Substitutions in an antibody against a cyanobacterial nucleotidyl transferase domain protein

The target is a polymerase nucleotidyl transferase domain-containing protein from Cyanobacteriota, or one domain of it: MGTPQPEALRREPPAKTLGAGLEAPEIAAALARLRLDPDVQEIRLFGSRARGEARPGSDLDLLLILKGSLTPERERQLRARTRALLLPLLPVDLDLLISDAATTSHWAGSRWHVLGHIHREGVRLDGA

The starting antibody Fv is: VH: QVQLVQSGAEVKKPGSSVKVSCKASGGILKRRQVSWVRQAPGQGLEWMGGIIPIFRPINYAQKFQGRVTITADESSAYMELSSLRSEDTAVYYCATGSLFNLPTLLDYWGQGTLVTVSS VL: DIQMTQSPSTLSASVGDRVTITCRASQNVDDDIAWYQQKPGKAPNLLIYKTNVLQTGVPSRFSGSGSGTEFTLTISSLQPDDLATYYCQQLQDDRTFGQGTKVEVK

The site includes an acidic patch (target Asp59, Asp61 and Asp95) beside Phe46, and a stretch rich in ring side chains (target His106, Trp107, Trp112, His113 and His117). The heavy chain reaches both areas, the light chain only the second. Numbering is sequential along each chain. All structures and binding outcomes here are computed, not measured. Each mutant is compared with its parent sequence, the best design so far, and only improvements carry forward.

The first mutant has valine in place of heavy-chain Phe55 and serine in place of light-chain Asp93. Predicted affinity is about unchanged. In CDR-H2, valine keeps the packing against target Phe46, Val114 and His117 but loses Ile118. In CDR-L3, serine trades hydrogen bonds and a salt bridge to target Arg111 for contact with Trp112.

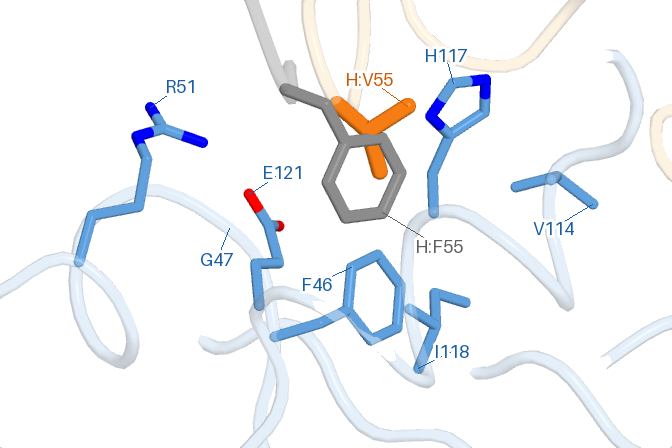
Valine replaces heavy-chain Phe55 near target Phe46 and His117, with the old side chain gray, the new one orange and target residues blue. Here and below, any dashes link polar atoms that lie close in one sampled model; some don't hold up in repeat predictions, and the text doesn't count them.

Asparagine in place of heavy-chain Ile51, with leucine in place of heavy-chain Phe55, is predicted to weaken binding. Leucine keeps the same partners as valine, while asparagine loses a marginal contact with target Trp112. The cost may lie in how position 51 supports CDR-H2, though neither substitution is tested alone.

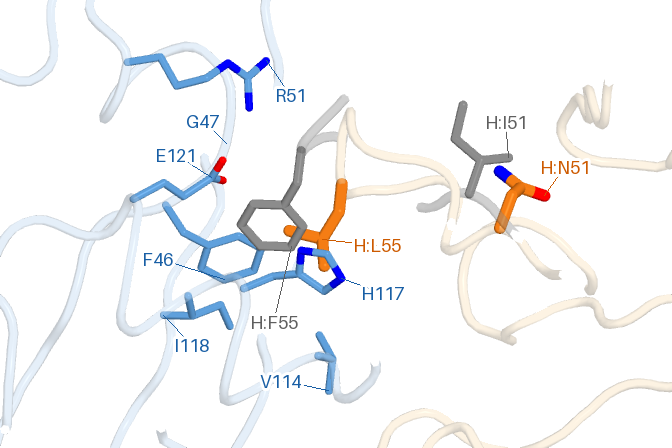
Leucine and asparagine replace heavy-chain Phe55 and Ile51, shown with target Phe46, Val114 and His117.

Next, the heavy chain takes methionine in place of both Arg31 and Ile54, and tyrosine in place of Gly50. Predicted affinity decreases. Tyrosine rests against target Trp112, but position 31 exchanges its salt bridge to target Asp95 for packing against Leu97, and position 54 loses target Asp61 and Arg51. Methionine probably suits this charged area poorly.

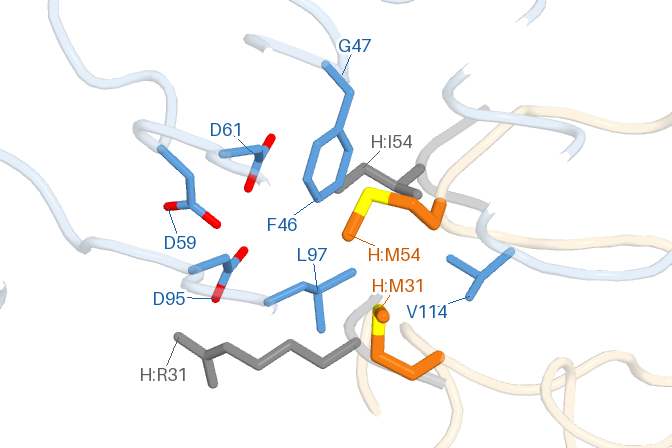
Methionines replace heavy-chain Ile54 and Arg31 near target Phe46, Asp61, Asp95 and Leu97.

Another heavy-chain mutant has lysine in place of Ile54, valine in place of Phe55, arginine in place of Phe100 and asparagine in place of Thr104. Predicted affinity increases, and this becomes the parent sequence. Lysine keeps isoleucine's contacts and adds salt bridges to target Asp59, Asp61 and Asp95. Its greasy stem and positive tip plausibly explain the gain, though the four substitutions are not separated. Valine retains only target His117, arginine shifts from target Leu96 to the like-charged Arg79, and asparagine stays peripheral.

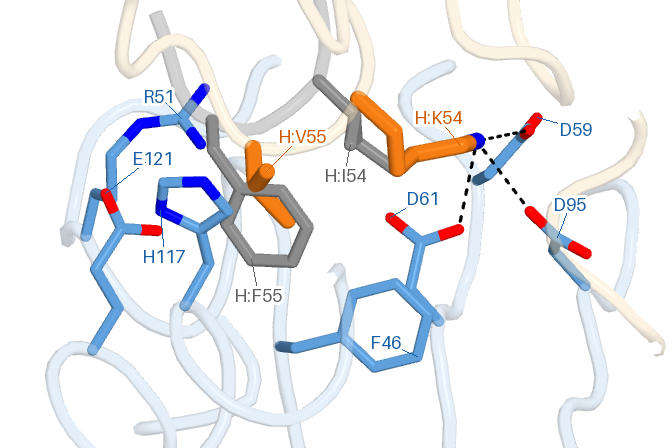
Lysine and valine replace heavy-chain Ile54 and Phe55 near target Phe46, Asp59, Asp61, Asp95 and His117.

Aspartate in place of heavy-chain Ser35, with lysine in place of heavy-chain Asn59, is expected to hurt. Both positions meet target Trp112 much as before, while light-chain Asp93 loses packing against target Ser110 and Arg111. The substituted residues' own contacts do not explain the result.

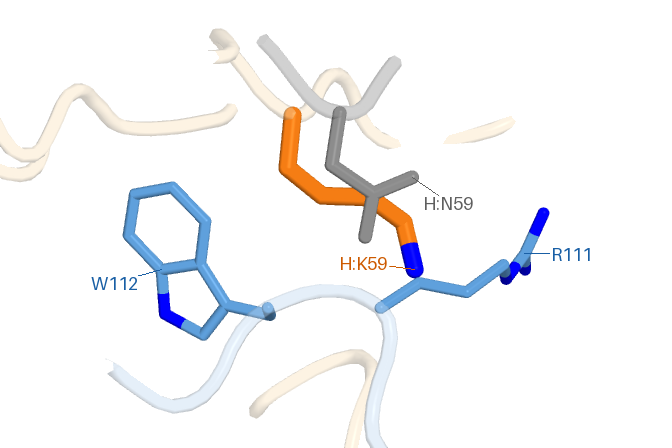
Lysine replaces heavy-chain Asn59 beside target Arg111 and Trp112.

Now take valine in place of heavy-chain Ile52, tyrosine in place of heavy-chain Asn104, phenylalanine in place of light-chain Leu91 and serine in place of light-chain Asp94. The predicted effect is strongly negative. Tyrosine gains contacts with target Trp112 and His113, but valine loses Trp112, serine forfeits a salt bridge to target Arg111, and phenylalanine only grazes target Trp107. The light chain also loses contacts with target His106 and Ser110, suggesting it is less well seated.

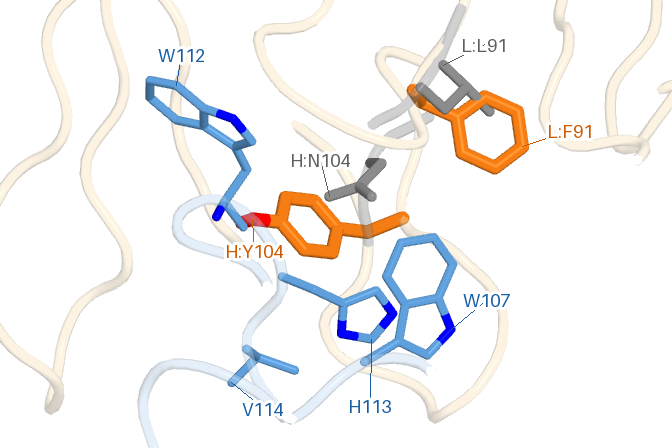
Tyrosine replaces heavy-chain Asn104 and phenylalanine replaces light-chain Leu91 near target Trp107, Trp112 and His113.

With tryptophan in place of heavy-chain Gly50 and alanine in place of heavy-chain Leu99, predicted affinity decreases. Tryptophan reaches target Trp112, His113 and His117, but alanine gives up leucine's packing against target Val114, and light-chain Asp93 releases target Ser110. The added bulk apparently does not repay those losses.

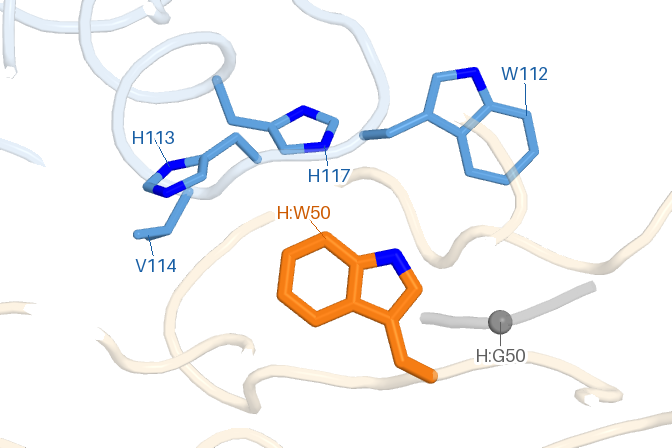
Tryptophan replaces heavy-chain Gly50 near target Trp112, His113 and His117.

Aspartate in place of heavy-chain Asn104 and glycine in place of light-chain Asp30 leave predicted affinity about level. Aspartate turns a glancing contact into packing against target Trp112 and His113, with a hydrogen bond to Trp112, while glycine loses target His106. The two may offset each other.

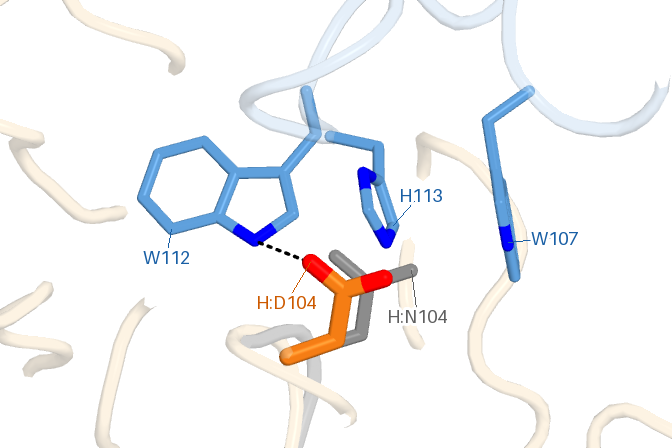
Aspartate replaces heavy-chain Asn104 near target Trp107, Trp112 and His113.

Aspartate in place of heavy-chain Ser35 returns, now with leucine in place of heavy-chain Pro57. The pair is expected to help, and both enter the parent sequence. Proline lay against target His117, whereas leucine covers target Arg111 and Trp112, and heavy-chain Val55 regains target Val114. Aspartate still hardly meets the target, so leucine's nonpolar packing is the likelier cause.

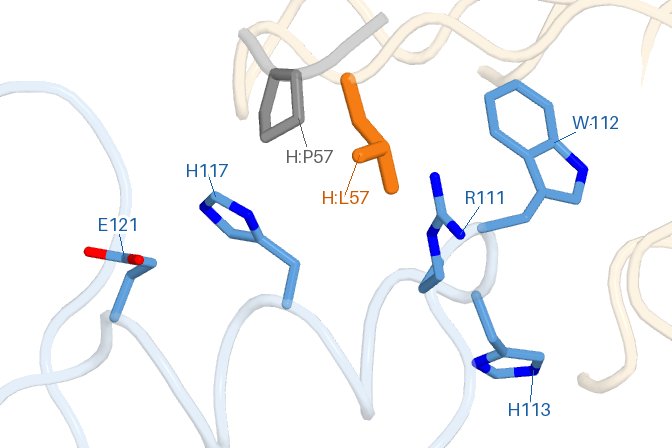
Leucine replaces heavy-chain Pro57 near target Arg111, Trp112 and His117.

For tyrosine in place of both heavy-chain Gly50 and light-chain Asp93, the predicted effect is roughly neutral. Both rings lie against target Trp112, and the heavy-chain tyrosine hydrogen-bonds to its backbone. However, the aspartate's hydrogen bonds to target Ser110 and Arg111 vanish, and heavy-chain Gln33 and Ile52 lose target Trp112. The exchange seems even.

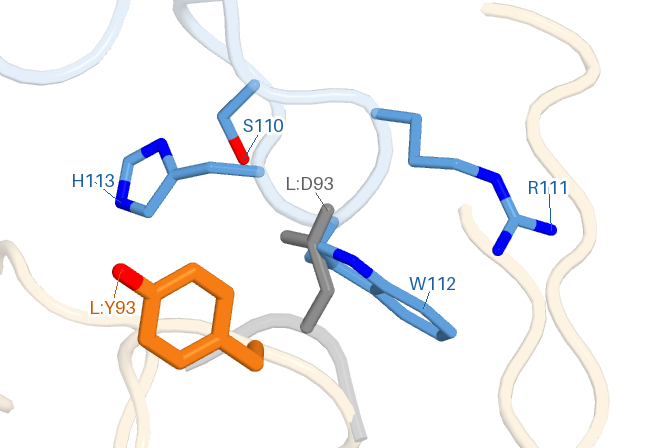
Tyrosine replaces light-chain Asp93 beside target Ser110, Arg111 and Trp112.

The next mutant has serine in place of heavy-chain Asp35, threonine in place of heavy-chain Pro103 and leucine in place of light-chain Gln92. It is predicted to strengthen binding and becomes the parent sequence. Where glutamine had no stable contact, leucine takes over proline's packing against target Trp107. Heavy-chain Leu102 gains contact with target Ser99 and a backbone hydrogen bond to His113, perhaps because removing proline lets CDR-H3 settle differently.

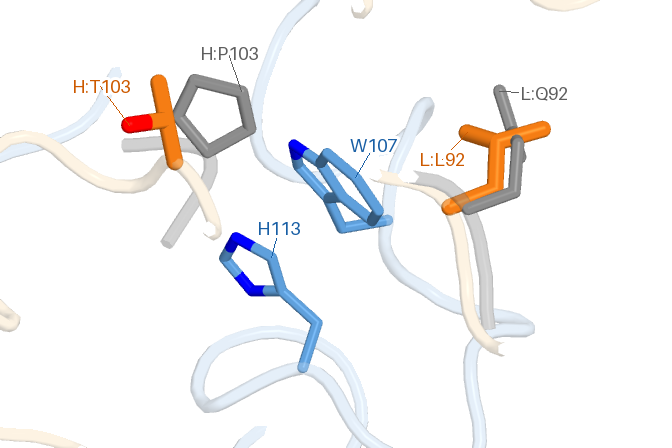
Threonine replaces heavy-chain Pro103 and leucine replaces light-chain Gln92 near target Trp107 and His113.

With arginine in place of heavy-chain Gln33 and serine in place of light-chain Arg95, the predicted effect is positive, and both carry forward. Glutamine had drifted out of contact, but the new arginine lies against target Trp112. Serine gives up a hydrogen bond to that residue's backbone. Arginine often pairs well with aromatic rings, although either substitution could be responsible.

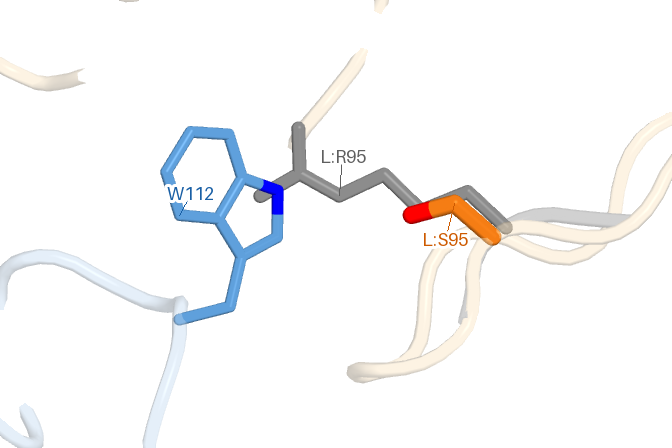
Serine replaces light-chain Arg95 near target Trp112.

Lysine in place of heavy-chain Arg31, isoleucine in place of light-chain Asp32 and tyrosine in place of light-chain Ser95 are together expected to hurt. Arginine's broad charged group bridges target Asp59, Asp93 and Asp95, while lysine holds only Asp95. Isoleucine cannot keep the hydrogen bond to target His106. These losses may outweigh tyrosine's new contacts with target Trp112.

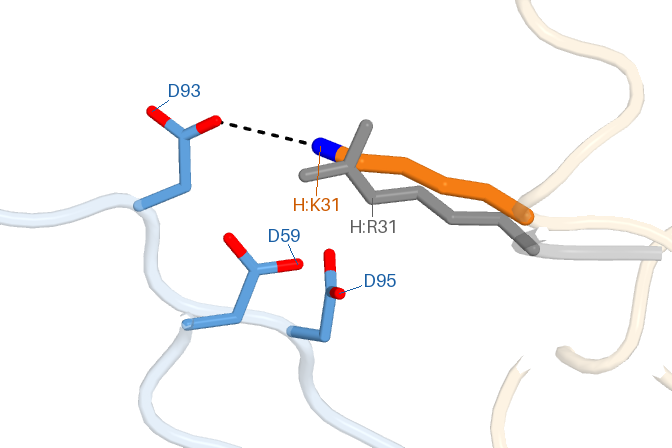
Lysine replaces heavy-chain Arg31 near target Asp59, Asp93 and Asp95.

Consider lysine in place of heavy-chain Arg56, valine in place of heavy-chain Arg100, serine in place of heavy-chain Leu102 and tyrosine in place of light-chain Asp93. Predicted affinity decreases sharply. Valine finds target Leu97 but loses a salt bridge to Glu75, and serine abandons leucine's packing against target Ser99, His113 and Leu115. Lysine keeps the bridge to target Glu53, and the tyrosine appeared in a neutral mutant, so the CDR-H3 substitutions are the main suspects.

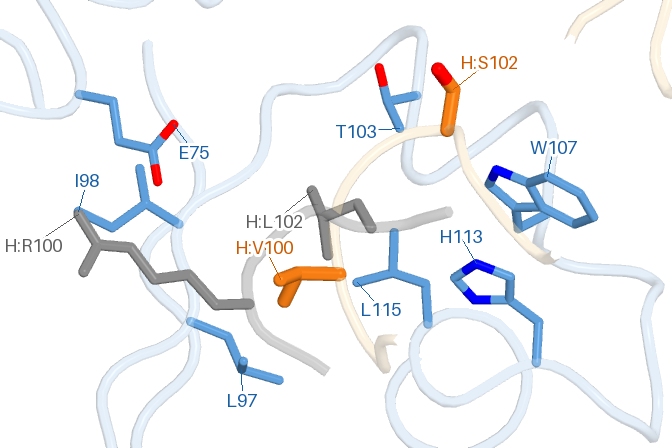
Valine and serine replace heavy-chain Arg100 and Leu102 near target Glu75, Leu97, His113 and Leu115.

Glutamate in place of heavy-chain Arg56, with serine in place of light-chain Asp93, is predicted to weaken binding. Reversing the charge creates a salt bridge to target Arg51, but loses packing there and puts like charge beside target Glu53, the former partner. Serine again drops hydrogen bonds to target Ser110 and Arg111. That seemed tolerable earlier, which tentatively implicates the glutamate.

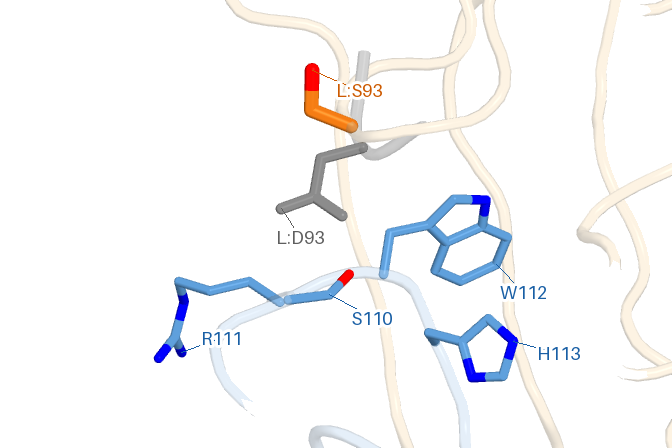
Serine replaces light-chain Asp93 beside target Ser110, Arg111 and Trp112.

Another mutant has valine in place of heavy-chain Ile51, histidine in place of both heavy-chain Lys54 and light-chain Asp30, and phenylalanine in place of light-chain Ser95. The predicted effect is negative. Lysine's packing and salt bridges give way to a hydrogen bond with target Asp95, probably a costly trade. Phenylalanine meets target Trp112 as heavy-chain Arg33, Ile52 and Leu57 lose their packing there. Valine makes no lasting contact, and the light-chain histidine keeps target His106.

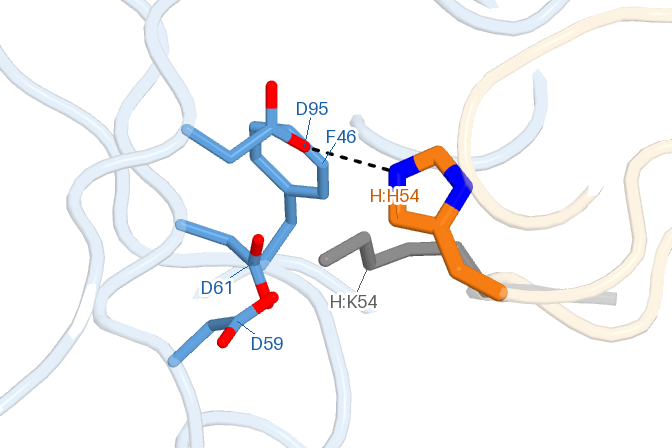
Histidine replaces heavy-chain Lys54 near target Phe46, Asp59, Asp61 and Asp95.

The best design carries heavy-chain Arg33, Lys54, Val55, Leu57, Arg100, Thr103 and Asn104, with light-chain Leu92 and Ser95. Its interface is confidently modelled, and it is predicted to bind far better than the starting antibody: VH: QVQLVQSGAEVKKPGSSVKVSCKASGGILKRRRVSWVRQAPGQGLEWMGGIIPKVRLINYAQKFQGRVTITADESSAYMELSSLRSEDTAVYYCATGSLRNLTNLLDYWGQGTLVTVSS VL: DIQMTQSPSTLSASVGDRVTITCRASQNVDDDIAWYQQKPGKAPNLLIYKTNVLQTGVPSRFSGSGSGTEFTLTISSLQPDDLATYYCQQLLDDSTFGQGTKVEVK

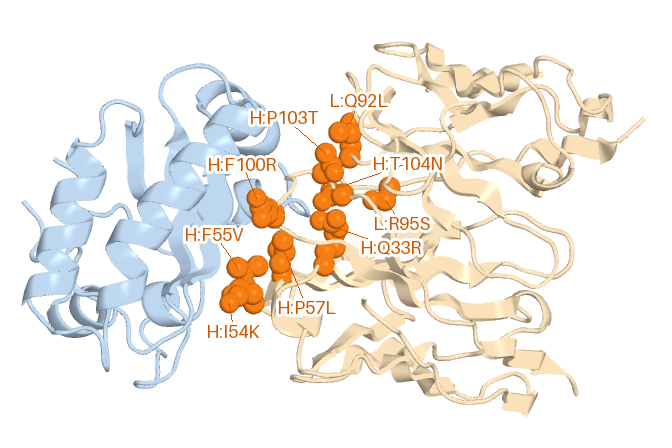
The final complex has the target in pale blue, the antibody in pale orange and the substituted side chains as orange spheres.

Because the substitutions come in groups, lessons about single positions are inferences. The predictions favor long, positive side chains facing the target's acidic residues: heavy-chain Arg31 and Lys54 at the aspartate patch, heavy-chain Arg56 at target Glu53 and heavy-chain Arg100 at target Glu75. Along target Trp107 to Leu115, they favor aliphatic packing from heavy-chain Ile52, Leu57, Leu99 and Leu102 and light-chain Leu92. Heavy-chain Arg33 against target Trp112 and light-chain Asp32 hydrogen-bonded to target His106 complete that side. The predictions disfavor removing or reversing those positive charges and shrinking the CDR-H3 leucines. Extra aromatic rings around target Trp112 add contacts, yet no mutant carrying one improves predicted affinity.